A minibinder against a DUF7668 protein from Hymenobacter

The surface covered by the binder was a stretch of β-sheet and its adjoining loops on a DUF7668 domain-containing protein from Hymenobacter. It offered an exposed strand edge, several acidic side chains and a tyrosine with aliphatic neighbors. Structures and binding effects described here are model predictions, not experimental findings.

Target sequence: MAAGLFLGYLAIMNQHLSALMTQVVIDLVNGNYQKLVDESQEERQKPEWLEEAVRQYPGKLTQPPAEAFDGMDVYEIDGTHQVLAEFDLWVNNEPSDLTVKVLVYQPYENMRYTVWDLLVM

Starting binder, 69 residues: MPPHIILVVARDKDGNISIWHIEADKWDAIVRKAYNEASKDYEDVAIVILALDEETGEYYVQAILRKIN

Co-folded model of the target and the binder:
Amino acid sequence: MAAGLFLGYLAIMNQHLSALMTQVVIDLVNGNYQKLVDESQEERQKPEWLEEAVRQYPGKLTQPPAEAFDGMDVYEIDGTHQVLAEFDLWVNNEPSDLTVKVLVYQPYENMRYTVWDLLVM
Amino acid sequence: MPPHIILVVARDKDGNISIWHIEADKWDAIVRKAYNEASKDYEDVAIVILALDEETGEYYVQAILRKIN
């Protein structure tokens, strides 16, 4: 297998993951917690828990610049068709230790996900 | 008994494997730290999440994570 094909696959995967996480963060910034829970494929979070995690954190959740999503941590979960993506949310226009963790299912272009956790790291 | 045990399984450049654990109430907060610490000295790192089954008192493998980005 040529190294260029593997790198192309990772780039396409990262494009989908960045787009998905961007939309999740837009919904968090806008307080659309029920939407996030309704779109989640597994019963992991409740809208009240997401709302409380955001409200307990000092400051105002703000939309990150687009390039912030390029550096998010992604873990492959062995034996599954899933990855765990972790993004440090931005508060008062700066990166924070409030982190959203999102489980993402293949095929990535279908944007299937579960909000897994929202916690201070 | 901790609700989670995080096993760090790491292979160095010579092929030697080291395994250690971290006890946790919630593994979510620890995976990034454990991975970053292990990556300082090891070439390959896998994180195994063990969860406590409260009904049986036994740990089971909940997930095996490998960082790809």

The binder's fourth strand and tail ran along the target's edge strand, while its helix lay over the sheet. Each mutant was made from, and compared with, the best design so far, called the incumbent.

The first mutant was Asp28Ile/Val31Thr/Lys67Arg. Loop residue Asp28 lay against target Lys101 and Leu119, helical Val31 touched target Tyr75, and Lys67, on the fourth strand, touched Tyr75 and formed a salt bridge with target Asp73. The swaps were predicted to leave the binder less able to bind. No reliable pose emerged. Arginine preserved the charge, so its bulkier tip or either companion swap may have been responsible.

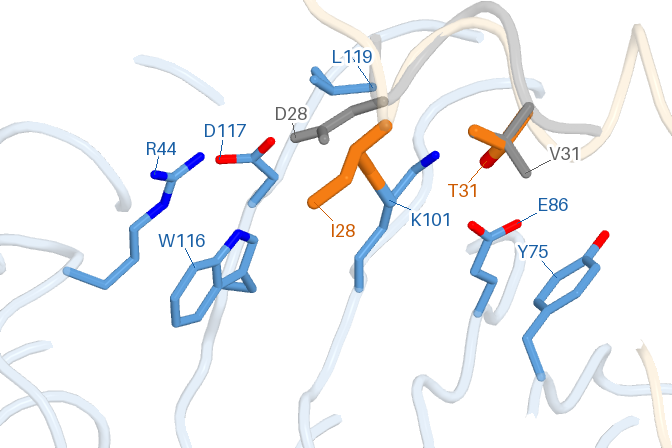
Asp28Ile and Val31Thr near target Tyr75, Lys101 and Leu119, with old side chains gray, new ones orange and target residues blue. Each close-up shows one of several predicted models, with close polar atoms joined by dashes; only those that persist from model to model count as bonds in the text.

Leu65Ala/Arg66Leu/Asn69Asp altered the fourth strand and tail. Leu65 rested on target Tyr75 and Ile77, Arg66 paired its backbone with target Glu76 and its charge with Asp78, and Asn69 hydrogen-bonded to the backbone of target Met72 and Val74. Here predicted binding fell sharply, and the binder could not be placed with confidence. Removing hydrophobic bulk while making the binder more negative probably suited this acidic edge poorly.

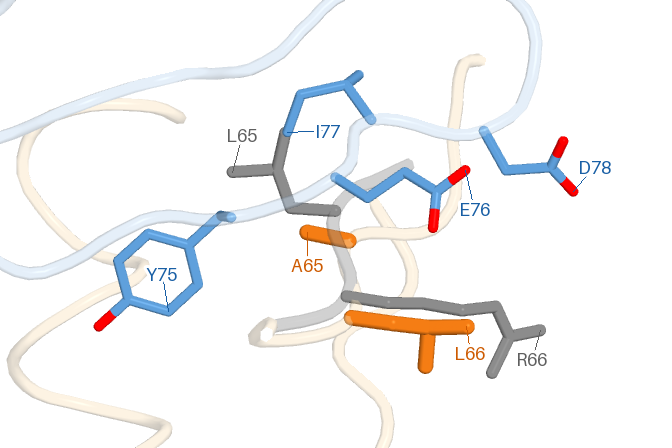
Arg66Leu and Leu65Ala beside target Tyr75, Glu76, Ile77 and Asp78.

Asp28Ser/Tyr35Trp/Lys67Gln changed the residue beside target Lys101, a helical tyrosine touching target Tyr75, and the lysine paired with target Asp73. The expected effect on affinity was strongly detrimental. No dependable complex was found. Glutamine cannot form a salt bridge, and tryptophan needs more room than tyrosine; either might have mattered.

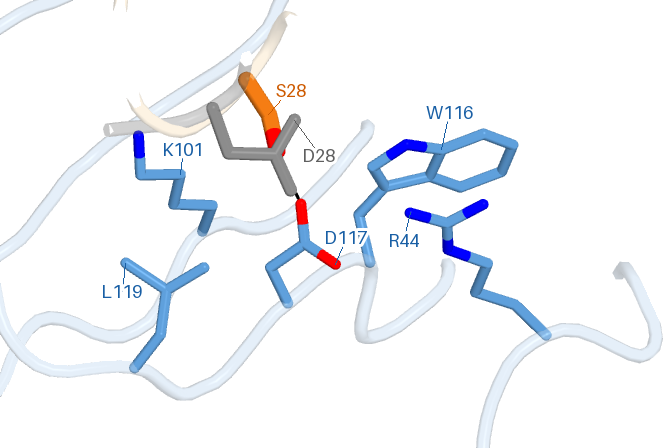
Asp28Ser near target Lys101, Asp117 and Leu119.

In Val9Ile/Trp27Phe/Ile68Val, first-strand Val9 and loop residue Trp27 had no steady target contact, while Ile68 touched target Met13, Val74 and Glu76 and paired with the Val74 backbone. This mutant gained predicted affinity and became the incumbent. Val68 kept all but the Met13 contact, and binder Asn69 gained a hydrogen bond to the target Asp70 backbone. Ile9 and Phe27 made no steady contact. The smaller valine may have let the tail settle, although better internal packing was also possible.

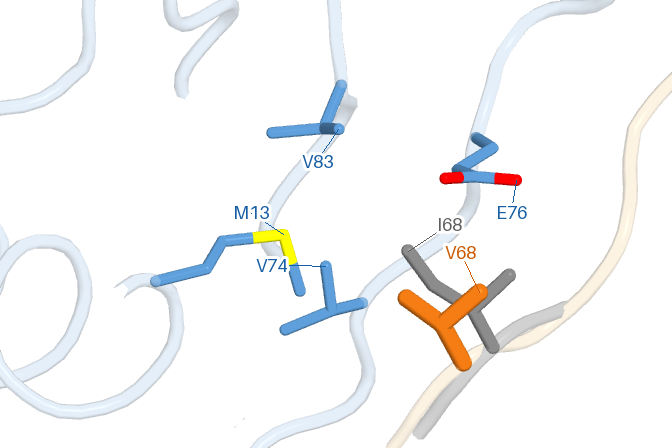
Ile68Val among target Met13, Val74 and Glu76.

Ala24Tyr/Lys26Val/Glu55Lys involved a second-strand position and two loop positions, none in regular contact with the target. In the model, this binder underperformed the incumbent. The new residues also stayed clear of the target, so contacts did not explain the loss.

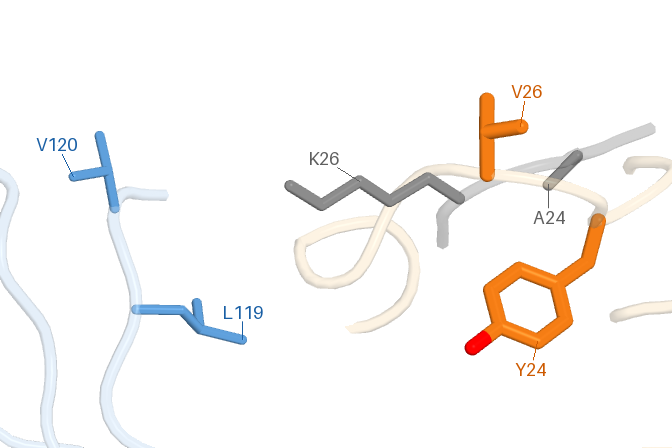
Lys26Val and Ala24Tyr with target Leu119 and Val120.

Next came Asp28Met/Ala29Leu/Leu65Ile. In the incumbent, Asp28 formed a salt bridge with target Lys101, Ala29 in the helix touched target Met121, and Leu65 lay on target Tyr75 and Ile77. The mutant was predicted to be a weaker binder. Ile65 kept the leucine's contacts, but Met28 now touched target Leu84 and Leu29 touched Leu119, both bonding to Lys101 through their backbones. Binder Val68 lost touch with target Glu76. The larger side chains seemed to have shifted the binder without making up for the lost contacts.

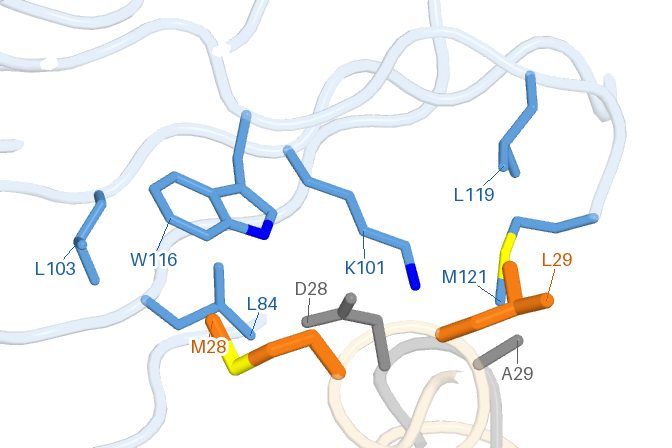
Asp28Met and Ala29Leu near target Leu84, Lys101, Leu119 and Met121, with the old binder laid onto the new pose.

Ala29Ile/Arg32Leu/Arg66Lys reached further along the helix, where Arg32 formed salt bridges with target Asp73, Glu86 and Asp88. Both it and Ala29 touched target Met121, while Arg66 now held target Glu76 by backbone pairing alone. Here computed binding dropped steeply, leaving no credible pose. The likeliest cause was Leu32, which offered the clustered carboxylates neither charge nor side-chain hydrogen bonds.

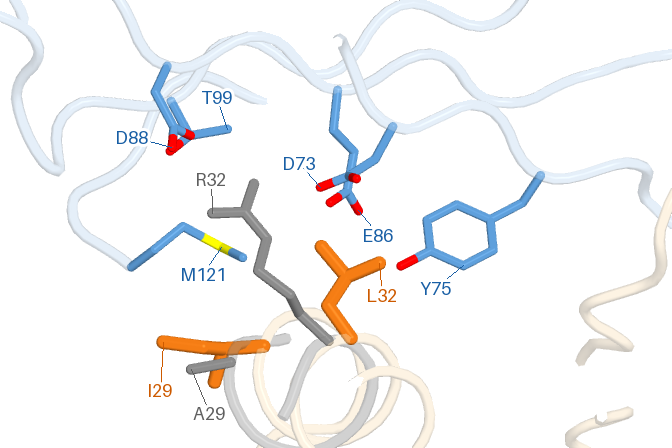
Arg32Leu and Ala29Ile, overlaid on the earlier pose, near target Asp73, Glu86, Asp88 and Met121.

Arg32Leu/Leu65Phe/Lys67Asn replaced both basic residues paired with target Asp73, along with the leucine on target Tyr75. The predicted effect on affinity was severely unfavorable, and docking was uncertain. The acidic cluster would have lost its partners, and a rigid phenyl ring may have fitted poorly beside the tyrosine.

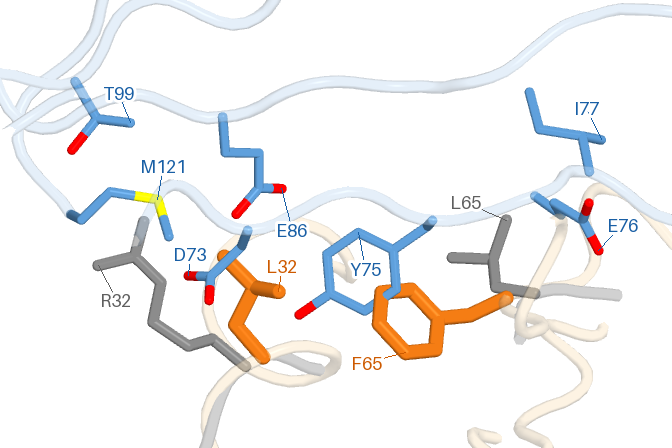
Arg32Leu and Leu65Phe, overlaid on the earlier pose, near target Asp73, Tyr75, Ile77 and Glu86.

In Tyr35Trp/Ile64His/Asn69Val, the old Tyr35 only grazed target Tyr75, fourth-strand Ile64 lay against target Asp78 and paired with its backbone, and Asn69 bonded to the target backbone at Asp70, Met72 and Val74. This mutant lost much of its predicted affinity and had no well-defined pose. Valine lacks asparagine's side-chain amide, and histidine favors strands less than isoleucine does, so both ends of the pairing may have loosened.

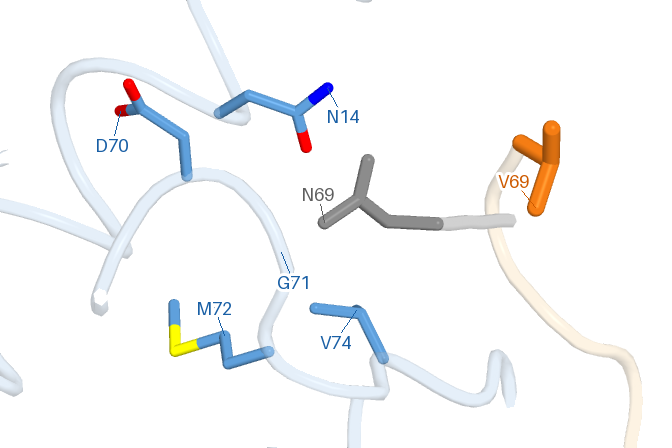
Asn69Val, overlaid on the earlier pose, near target Asp70, Met72 and Val74.

Ala29Tyr/Arg32Tyr/Ile64Trp put aromatic rings in place of the alanine on target Met121, the arginine at the acidic cluster and the isoleucine on target Asp78. This binder was computed to fall far short of the incumbent, with no trustworthy placement. Tyrosine can donate a hydrogen bond but carries no positive charge, and the added bulk may have crowded the interface.

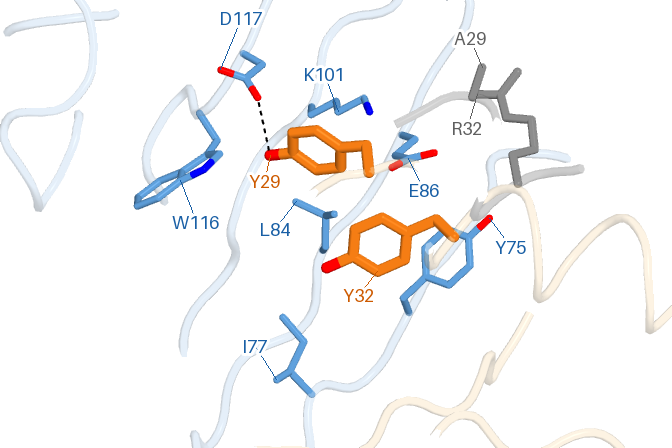
Arg32Tyr and Ala29Tyr near target Tyr75, Leu84, Glu86 and Lys101.

Lys26Phe/Arg66Phe/Lys67Asn exchanged a loop lysine without steady contacts, the arginine paired with the target Glu76 backbone, and the lysine on target Asp73 and Tyr75. The swaps were expected to leave the binder far less able to bind. The model settled on no clear complex. Phenylalanine could in principle keep the backbone pairing, so lost attraction to an acidic surface was a plausible explanation.

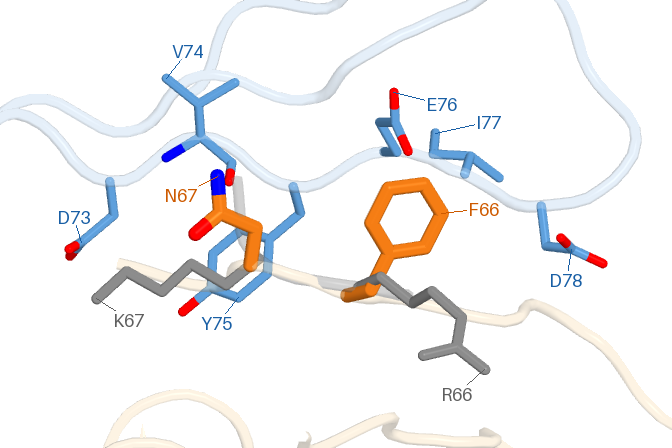
Arg66Phe and Lys67Asn, overlaid on the earlier pose, beside target Asp73, Tyr75, Glu76 and Asp78.

Asp28Asn/Ala29Gly/Arg32Glu altered the residues facing target Lys101, Met121 and the acidic cluster, respectively. Here modelled binding was greatly reduced, and no convincing pose remained. Glutamate would probably have been repelled by the carboxylates that had attracted arginine, and glycine may have weakened the start of the helix.

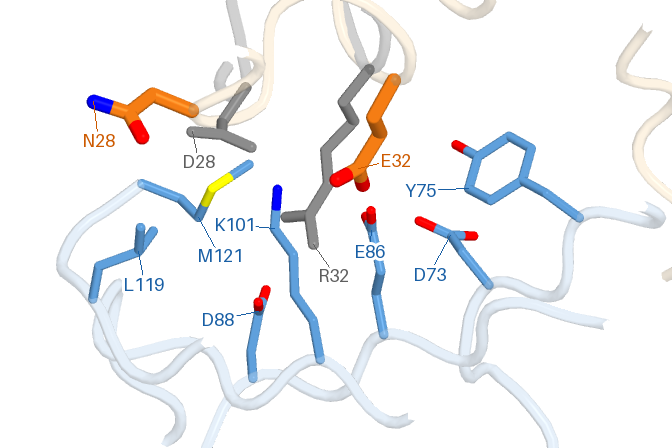
Arg32Glu and Asp28Asn near target Asp73, Glu86, Asp88 and Lys101.

Asp28Trp/Ile64Tyr/Lys67Ile replaced the partners of target Lys101, Asp78 and Asp73. The predicted effect on affinity was heavily detrimental, with the binder's position unresolved. The salt bridges from positions 28 and 67 could no longer form, which probably outweighed any added hydrophobic contact.

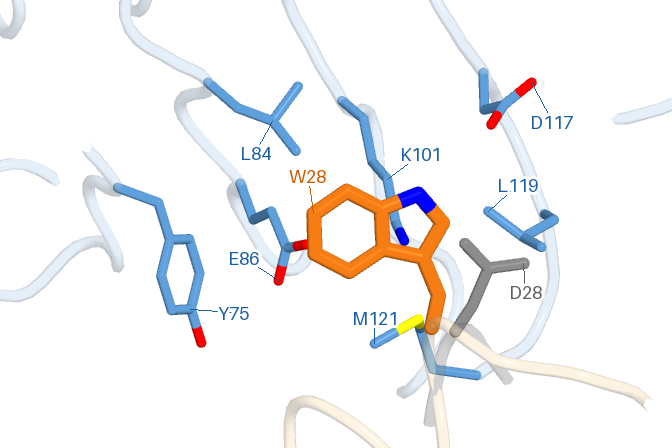
Asp28Trp, overlaid on the earlier pose, near target Glu86, Lys101, Asp117 and Leu119.

Ser18Val/Trp20Leu/Ala29Ser combined two second-strand positions lacking steady target contact with the alanine on target Met121. This mutant gained affinity in the prediction and became the incumbent. Ser29 still touched Met121 and now hydrogen-bonded to its backbone through both main chain and side chain. Binder Ile47 reached target Tyr75, Leu65 left target Ile77, and Asp28 drew away from target Leu119 and the like-charged Asp117. A small hydroxyl plausibly suited the exposed end of the target chain, though Val18 and Leu20, still without contacts, may have helped through the fold.

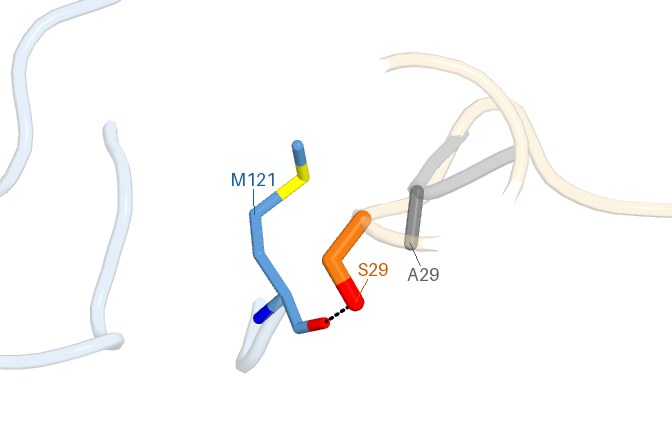
Ala29Ser beside target Met121.

Ile17Leu/Asp41Glu/Glu43Asp made conservative swaps in the second strand, the helix and a loop, at positions with no lasting target contact. This binder was predicted to outbind the incumbent and replaced it. The new residues made no steady contact either, leaving the gain unexplained, although leucine and glutamate may have suited the fold.

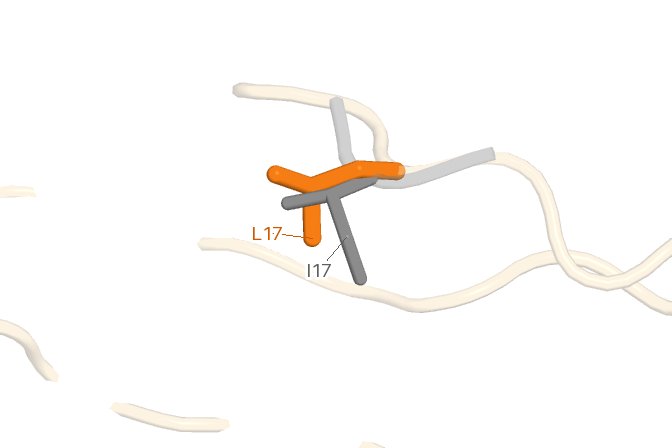
Ile17Leu, with no target residue close enough to be drawn.

Leu65Asn/Val68Arg/Asn69Met returned to the strand and tail. Leu65 now lay on target Tyr75 and Leu84, Val68 touched target Val74 and Glu76, and Asn69 bonded to the backbone of target Met72 and Val74. The swaps were predicted to leave the binder much less able to bind, and gave no reliable pose. Asparagine probably suited the hydrophobic patch poorly, and methionine could not replace the amide at the tail. Adding a positive charge was not enough to compensate.

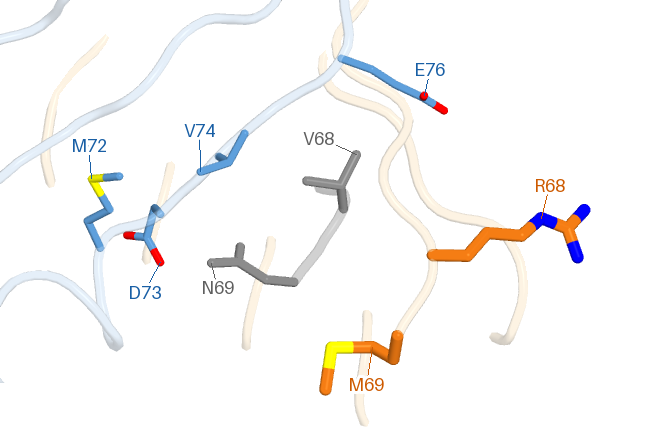
Val68Arg and Asn69Met, overlaid on the earlier pose, beside target Met72, Val74 and Glu76.

The best design overall therefore carried Val9Ile/Trp27Phe/Ile68Val, Ser18Val/Trp20Leu/Ala29Ser and Ile17Leu/Asp41Glu/Glu43Asp. It was predicted to bind far better than the starting design, through a confidently modelled interface.

Final binder: MPPHIILVIARDKDGNLVILHIEADKFDSIVRKAYNEASKEYDDVAIVILALDEETGEYYVQAILRKVN

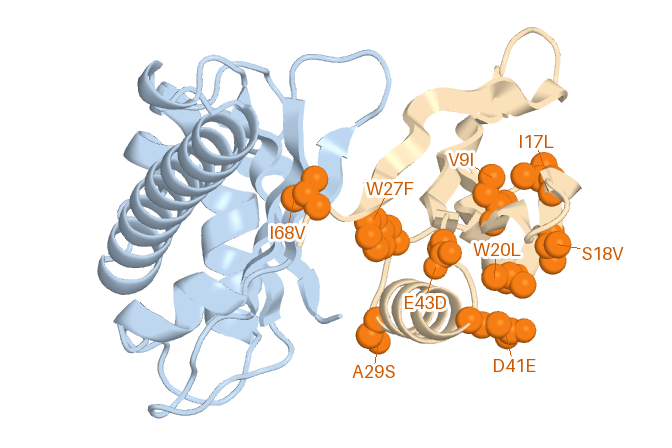
The final complex, with the target pale blue, the binder pale orange and side chains that differ from the start as orange spheres.

The predictions favored a binder whose residues 64 to 69 ran along the target's edge strand, hydrogen-bonding to the backbone of Asp78, Glu76, Val74 and Met72, with β-branched residues at 64 and 68 and asparagine at 69. They favored long basic side chains facing the acids: Arg32 at target Asp73, Glu86 and Asp88, Lys67 at Asp73, and Arg66 at Asp78. Target Tyr75 took hydrophobic cover from binder Ile47, Leu65 and Phe27, the last of which, in the final model, also touched target Leu84 and Glu86 and bonded through its backbone to Lys101. Small, polar Ser29 suited target Met121.

The predictions disfavored mutants that removed the charge at 32 or 67, put bulk at 29 or 64, or replaced Leu65 or Asn69. Because swaps always came in groups, these preferences remained inferences, and positions away from the interface also appeared to matter in both directions.